# Exploring a nanobody interface with a Leisingera transcriptional regulator

A glutamate sits at the heart of this site, on a helix that also presents other acidic side chains and a methionine. The target is a winged helix-turn-helix transcriptional regulator from an unclassified Leisingera, possibly a single domain of it, and the binder is a nanobody. Every structure and binding effect described here comes from computation, not measurement.

Target sequence: MTDHSPEICRSECLLNGALEFFGDCWSLLIVRDLLQGPKQFSQILRMEEGISTGTLTNRLSRLVSLGVLARQVCENDRRAVSYELTDKGRALEPVLLEMALWMAEHTDTEFPPEDLEMLHGRAREICQTRMNRDG

Starting nanobody: QVQLQESGGGLVQPGGSLRLSCAASGSISSFNSMGWYRQTPGNQRELVATITSSGSTYYADSLKGRFTISRENAENTVYLQMNSLKPEDTAIYYCKYTDLIAALYGEAYWGQGTQVTVSS

A model of the two together, with the target as the first chain:
């Protein structure tokens, strides 16, 4: 079977399902970097956390198969491949935001108060948008 | 990827006013924050004011009322109106840009600074 049909599903819990998508050390960091826009493999490989080529190859393939990323081949150069977030992938922005807020609020991580307030403001905006869809 | 161009500093007498501006160019995120910090020799940069792309402002407590930050999103430009200036406001004023990604890294983009000098 291919990667779309995992042979072991530990449970139907939504949190478990999310961890099966993103519960490794790299997948959400790749999403973070692609929030800046499309990037080629070599650009993603340069992340400060130091991902290996093998790991990056594996994670990009899986994220594409899950519909989180789209892989684009340059029309003029078949070696020129870029990756970008799909709408499904961009929907992970609030997840990254809340993880960062949790770190700032619950650890000794020093973070400028004005930047923390900026992030809280964004979180409130997202929450209001979700509530307004019911109207 | 983001370039900041500051202007508006100079010499002014106590009680006077100055208006600083900072234009951002390059890869500007739709959700971002820009603002001003200031620094005197031998001290850390301190917050003056910030404003987000959605218009939310944040001021250092001691400066609220004398300083006003505003923003022109079409040009990615922020302004700091400084009124009732005091000798204590003498410093190099730095423009700062950040967005969600830069904040996740604990980083920001900084201008080169503009000198503000308040003396009789």
């Amino acid at each position: 079977m291919t990667d779309h049909s995992p042979e072991i599903c530990r449970s139907e819990c939504l949190l478990n399902g999310a961890l099966e998508f993103f519960g490794d050390c790299w997948s959400l960091l790749i999403v973070r970097d692609l929030l800046q826009g499309p990037k080629q493999f070599s650009q993603i490989l340069r992340m400060e956390e130091g991902i290996s080529t093998g790991t990056l190859t594996n994670r990009l393939s899986r994220l594409v198969s899950l519909g989180v990323l789209a892989r684009q081949v340059c029309e003029n150069d078949r070696r020129a491949v870029s990756y970008e977030l799909t709408d499904k992938g961009r929907a992970l922005e609030p997840v990254l935001l809340e993880m960062a807020l949790w770190m700032a609020e619950h650890t000794d991580t020093e973070f400028p108060p004005e930047d923390l307030e900026m992030l809280h403001g964004r979180a409130r905006e997202i929450c209001q948008t979700r509530m307004n869809r019911d109207g | 990827q983001v370039q900041l161009q500051e202007s508006g500093g100079g010499l002014v007498q106590p009680g006077g006013s100055l208006r600083l501006s900072c234009a951002a160019s390059g890869s500007i995120s739709s959700f971002n924050s820009m603002g001003w910090y200031r620094q005197t020799p031998g001290n850390q940069r301190e917050l003056v004011a910030t404003i987000t792309s959605s218009g939310s402002t944040y001021y250092a407590d001691s400066l609220k009322g004398r300083f006003t930050i505003s923003r022109e999103n079409a040009e990615n430009t922020v302004y700091l109106q400084m009124n009732s200036l005091k000798p204590e406001d003498t410093a190099i004023y730095y423009c700062k840009y950040t967005d969600l990604i830069a904040a996740l890294y604990g980083e920001a983009y900084w201008g080169q600074g503009t000198q503000v000098t308040v003396s009789s």

Numbering runs sequentially along each chain rather than following an antibody scheme. The glutamate is the target's E114, and its neighbors include D115, E117 and M118. The nanobody's CDR3 loop also reaches a second patch around the target's R32, D33 and Q36. Each candidate changes the working design, the best so far, and is compared with it.

## T98S

The binder's T98, in CDR3, rests against the target's M118. Is predicted binding gained or reduced with T98S?

Reduced. The candidate has no reliable pose, so we can only guess that threonine's methyl group matters in this setting.

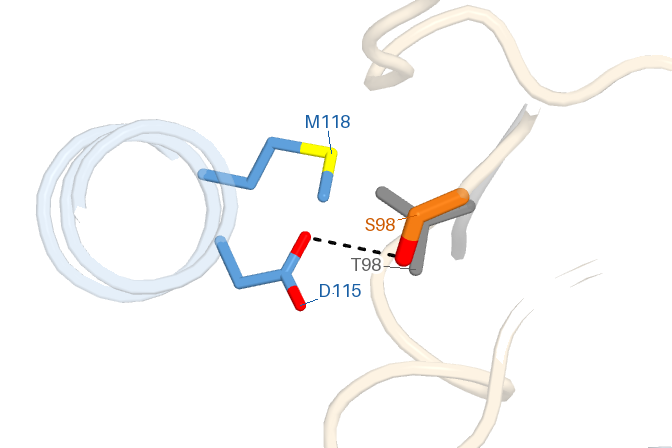
T98S near the target's D115 and M118, with the old side chain gray, the new one orange and target residues blue. In every panel, a dashed line is a polar contact in that particular model; the description keeps to bonds found in a majority of the models.

## S33R and L100F

The binder's S33, in CDR1, touches the target's M118, while L100, in CDR3, touches the target's E93. Are S33R and L100F together harmful or helpful?

Very harmful, the prediction suggests. No dependable complex emerges. Both replacements are larger, so crowding is plausible, but neither can be singled out.

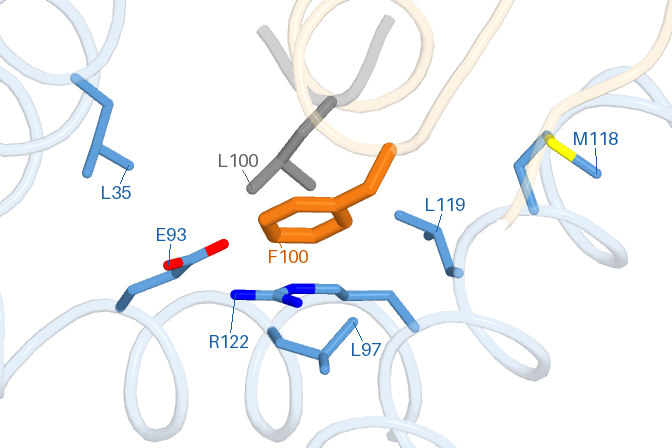
L100F among the target's E93, L97, M118, L119 and R122.

## F31V and Y58I

The binder's F31, in CDR1, lies against the target's M118 and R122, and Y58, in CDR2, against E114 and E117. With F31V and Y58I, would the modelled complex be more or less stable?

Less stable, with an uncertain pose. Losing the broad surface of either ring might be responsible.

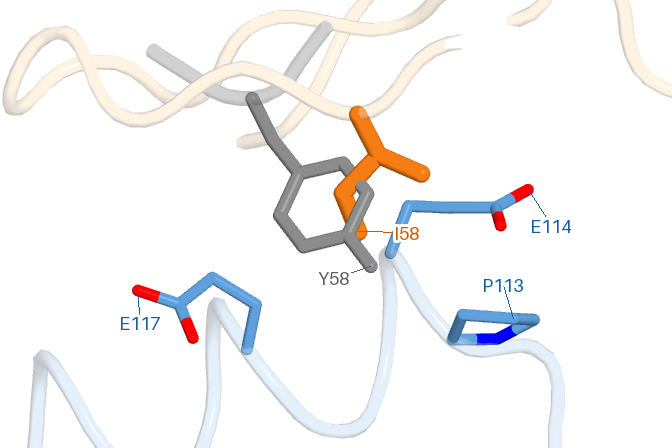
Y58I beside the target's P113, E114 and E117.

## S33A and S56K

The binder's S33 touches the target's M118, while S56, in CDR2, has no lasting contact. How should a candidate with S33A and S56K rank against the working design in predicted binding?

Above it, and both changes are kept. A33 meets the target's E114, and K56 forms a salt bridge with E117. The binder's T50 and T98 gain hydrogen bonds to E114 and D115 respectively, though some packing elsewhere is lost. Lysine suits this acidic helix, but its contribution cannot be separated from alanine's.

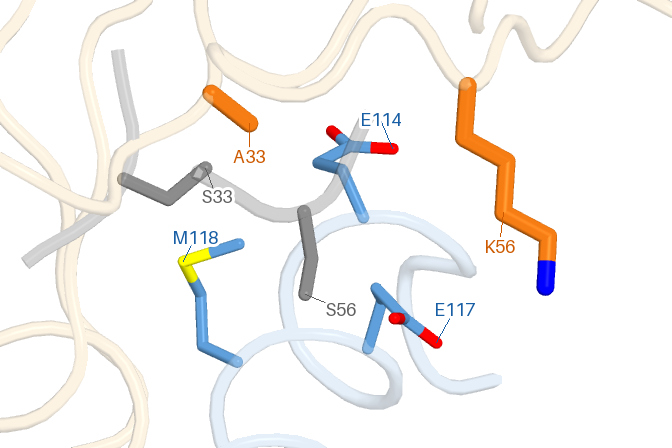
S33A and S56K beside the target's E114, E117 and M118.

## T50H

The binder's T50, in CDR2, now nestles against the target's E114 and hydrogen-bonds to it. Could you say whether T50H improves predicted affinity?

No, it drops sharply, and the binder finds no convincing placement. Histidine can hydrogen-bond too, but its ring may not fit where threonine does.

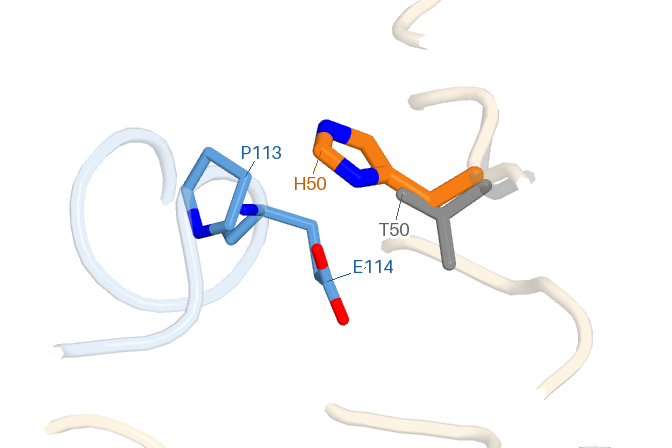
T50H, overlaid on the earlier design's pose, near the target's P113 and E114.

## A103M

The binder's A103, in CDR3, is tucked against the target's D115, M118 and L119. Is binding expected to be gained or reduced with A103M?

Greatly reduced, leaving no trustworthy pose. An alanine already so closely surrounded probably has no room to grow.

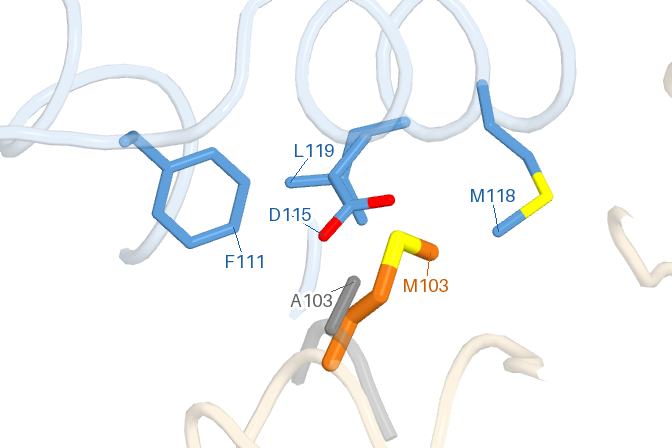
A103M among the target's F111, D115, M118 and L119.

## T52F

The binder's T52, in CDR2, only grazes the target's E117 and M118. Is T52F harmful or helpful to modelled binding?

Very harmful, apparently. The binder's position becomes uncertain. Light contact need not mean there is a cavity to fill, and this spot may suit a small polar residue.

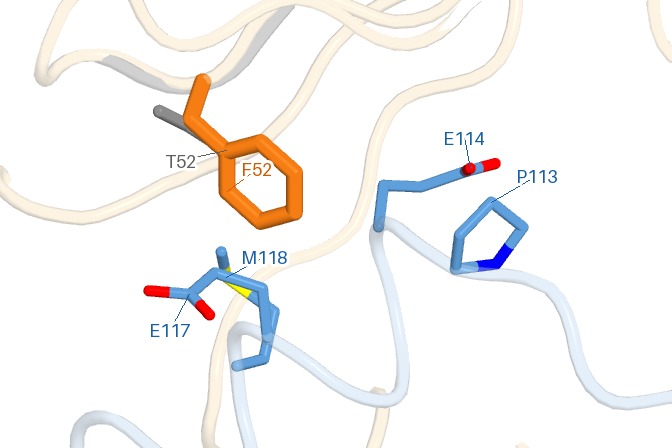
T52F, overlaid on the earlier design's pose, near the target's E114, E117 and M118.

## T98R

The binder's T98 now sits against the target's D115 and hydrogen-bonds to it. If T98R went in, would the complex be more or less stable?

Much less stable, by prediction, and no reliable pose is found. Arginine complements aspartate in charge, but is probably too long for this position.

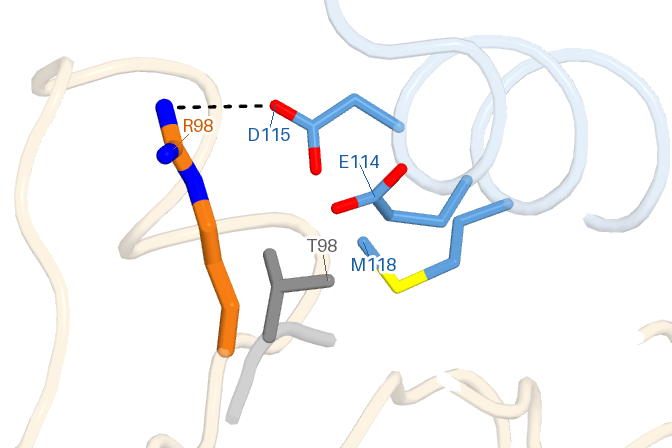
T98R near the target's E114, D115 and M118.

## Y105K

The binder's Y105, in CDR3, lies across the target's R32, D33 and Q36, hydrogen-bonding to Q36, K39 and the backbone of D33. Where should Y105K rank against the working design?

Above it in predicted binding, so K105 is carried forward. The lysine forms a salt bridge with D33, hydrogen-bonds to Q36 and still touches R32. The new charge pair may outweigh both repulsion from R32 and the loss of the bond between the binder's T50 and the target's E114.

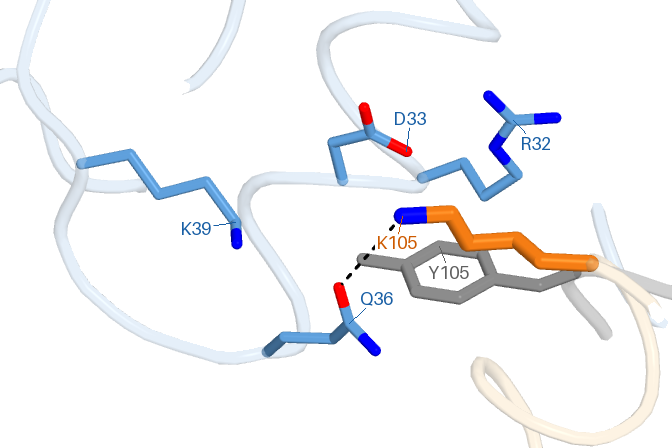
Y105K with the target's R32, D33, Q36 and K39.

## F31I and T98S

The binder's F31 now touches the target's M118, R122 and E125, and T98 is back against M118. Do F31I and T98S improve affinity?

Yes, predicted affinity improves, and both are kept. I31 holds on to M118, S98 hydrogen-bonds to D115, and the binder's T50 regains its bond to E114. T98S alone hurt the starting design, so its effect may depend on its surroundings, or F31I may supply the gain.

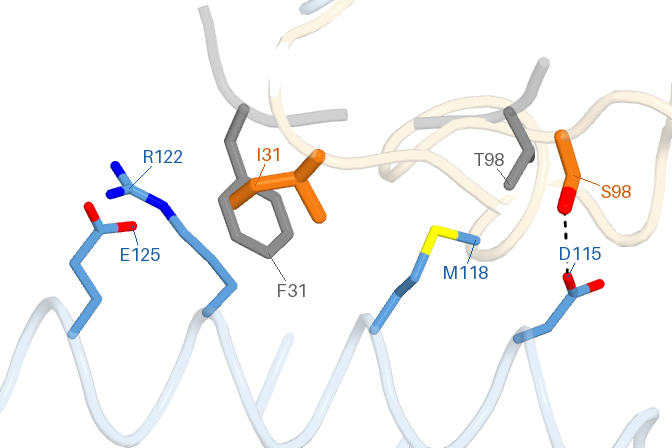
F31I and T98S near the target's D115, M118, R122 and E125.

## L100V

The binder's L100 has shifted away from the target's E93 and rests on M118, L119 and R122. Is computed binding gained or reduced with L100V?

Gained, and V100 joins the working design. It retains M118 and R122 but gives up L119. The contacts alone do not explain the gain, though a compact side chain may seat the loop better.

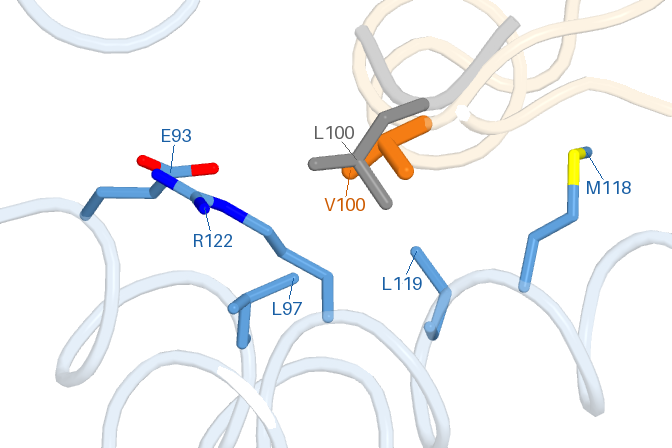
L100V among the target's E93, L97, M118, L119 and R122.

## K56R and Y58F

The binder's K56 forms a salt bridge with the target's E117, and Y58 covers P113, E114 and E117. Are K56R and Y58F harmful or helpful?

Neither, according to the prediction, so the working design stands. R56 and F58 reproduce the old contacts, suggesting that a positive charge and an aromatic ring are the useful features.

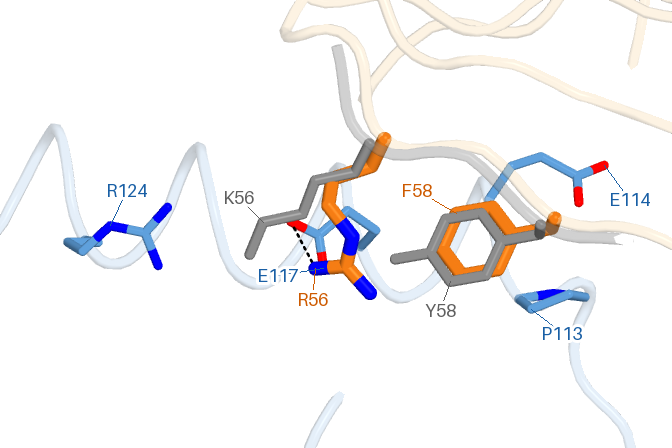
Y58F and K56R near the target's P113, E114, E117 and R124.

## Y58L and K105E

The binder's Y58 covers the target's P113, E114 and E117, while K105 pairs with D33 and contacts R32 and Q36. Would Y58L and K105E make the modelled complex more or less stable?

Far less stable. L58 reaches only P113, and E105 puts a negative charge beside D33, although it keeps the bond to Q36. The binder's T50 and T52 also lose their interactions with E114. Lost packing and repulsion could each contribute.

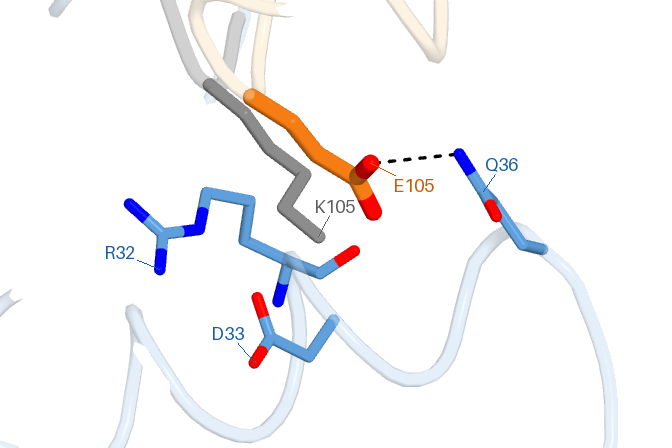
K105E beside the target's R32, D33 and Q36.

## S98P

The binder's S98 hydrogen-bonds to the target's D115. How should S98P rank against the working design in expected binding?

Below it. Proline touches M118 but cannot donate a hydrogen bond, and the binder's K96 loses its salt bridge to D115. Leaving that aspartate without these partners is the likely cost.

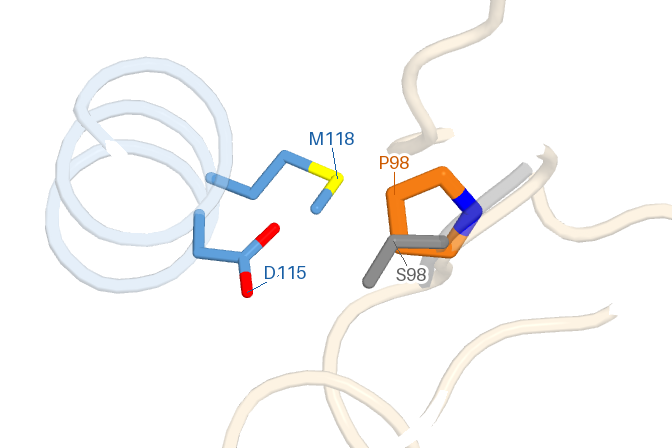
S98P near the target's D115 and M118.

## S98E

With the binder's S98 still bonded to the target's D115, would you expect S98E to improve affinity?

No, predicted affinity drops. E98 touches M118 but brings a like charge close to D115. The binder's Y37, T50 and K96 lose their polar links to E114, so repulsion may unsettle the whole area despite some new packing elsewhere.

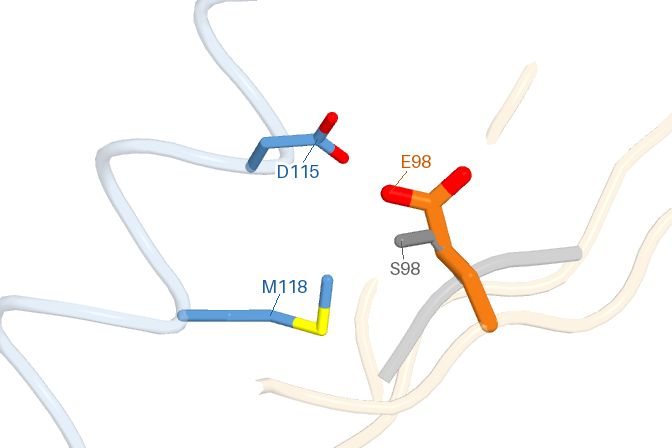
S98E near the target's D115 and M118.

## A33Y

The binder's A33 fits against the target's E114 and M118. Is predicted binding gained or reduced with A33Y?

Sharply reduced. Y33 keeps those contacts and hydrogen-bonds to D115, but the binder loses K96's salt bridges to E114 and D115 and S98's bond to D115. The large ring seems to displace more valuable interactions than it adds.

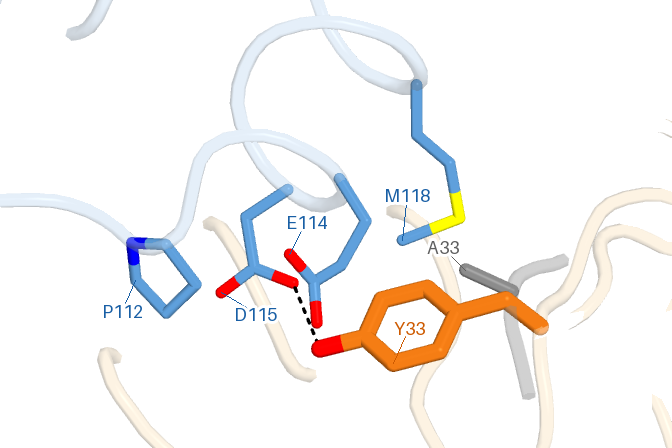
A33Y among the target's P112, E114, D115 and M118.

## T52I and K96W

The binder's T52 leans on the target's E114 and E117, while K96, in CDR3, forms salt bridges with E114 and D115. Are T52I and K96W harmful or helpful?

Very harmful in the model. I52 keeps threonine's contacts, but W96 merely brushes E114, and the binder's Y37 and T50 lose their bonds to that glutamate. Removing the positive charge is the likelier cause, though this pair does not isolate it.

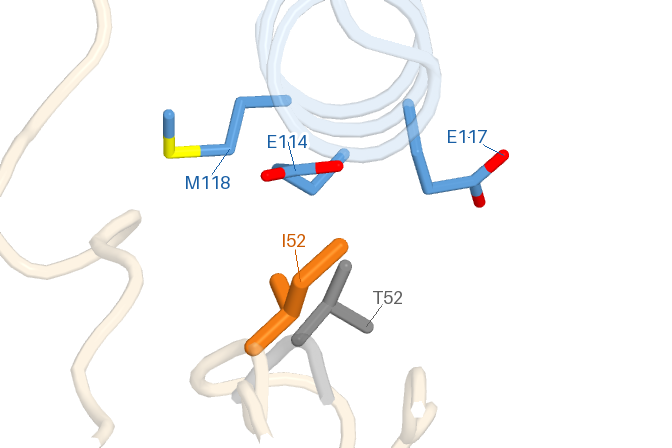
T52I near the target's E114, E117 and M118.

## S98F and K105Q

The binder's S98 bonds to the target's D115, and K105 pairs with D33 while contacting R32 and Q36. With S98F and K105Q, would the complex be more or less stable?

Much less stable, as computed. F98 presses against F111, D115 and M118 without serine's hydrogen bond, and Q105 keeps R32 and Q36 but lacks the salt bridge. The binder's A33 and T50 also lose interactions with E114. The added packing apparently cannot repay these losses, whichever change matters more.

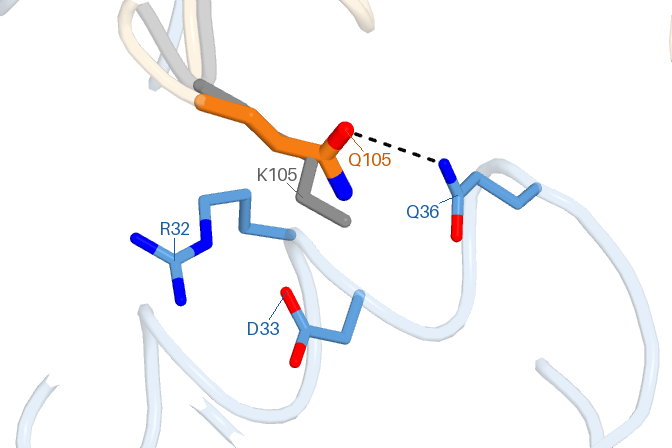
K105Q beside the target's R32, D33 and Q36.

## What this target wants from a binder

The best design overall combines F31I, S33A, S56K, T98S, L100V and Y105K. Its predicted binding is far better than the starting nanobody's, and its interface is modelled with confidence.

Final nanobody: QVQLQESGGGLVQPGGSLRLSCAASGSISSINAMGWYRQTPGNQRELVATITSSGKTYYADSLKGRFTISRENAENTVYLQMNSLKPEDTAIYYCKYSDVIAALKGEAYWGQGTQVTVSS

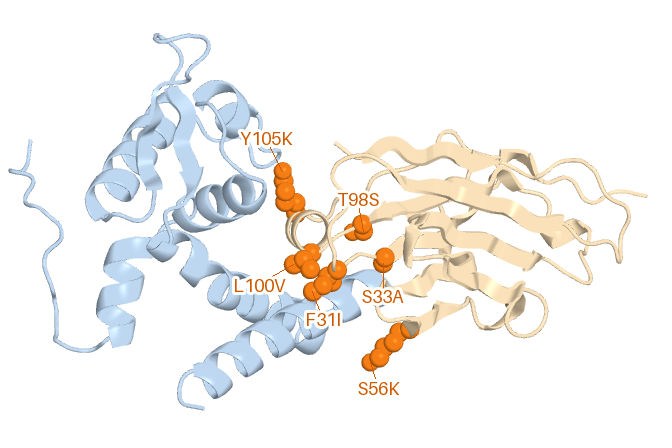
The final complex, with the target pale blue, the binder pale orange and side chains that differ from the start as orange spheres.

The predictions favor meeting the target's acidic residues with well-placed positive charges and hydroxyl groups. The binder's K96 pairs with E114 and D115, supported by Y37 and T50 at E114 and S98 at D115. Lysine or arginine at binder position 56 serves E117, and lysine at 105 serves D33.

Around these, they favor modest side chains: the binder's I31, A33 and V100 against M118, A103 against D115, and T52 against E114 and E117. An aromatic ring at 58 covers P113, E114 and E117. The binder's I101 and L104 add hydrophobic contact with the target's L35 and L97 respectively, though neither is varied here.

The predictions discourage bulk at binder positions 33, 50, 52, 98 and 103, and proline or glutamate at 98. Candidates that lose the ring at 58 or the positive charge at 96 or 105 also fare poorly, though always alongside another change. Above all, the models favor preserving the polar network around the target's E114 and D115 over adding contact area.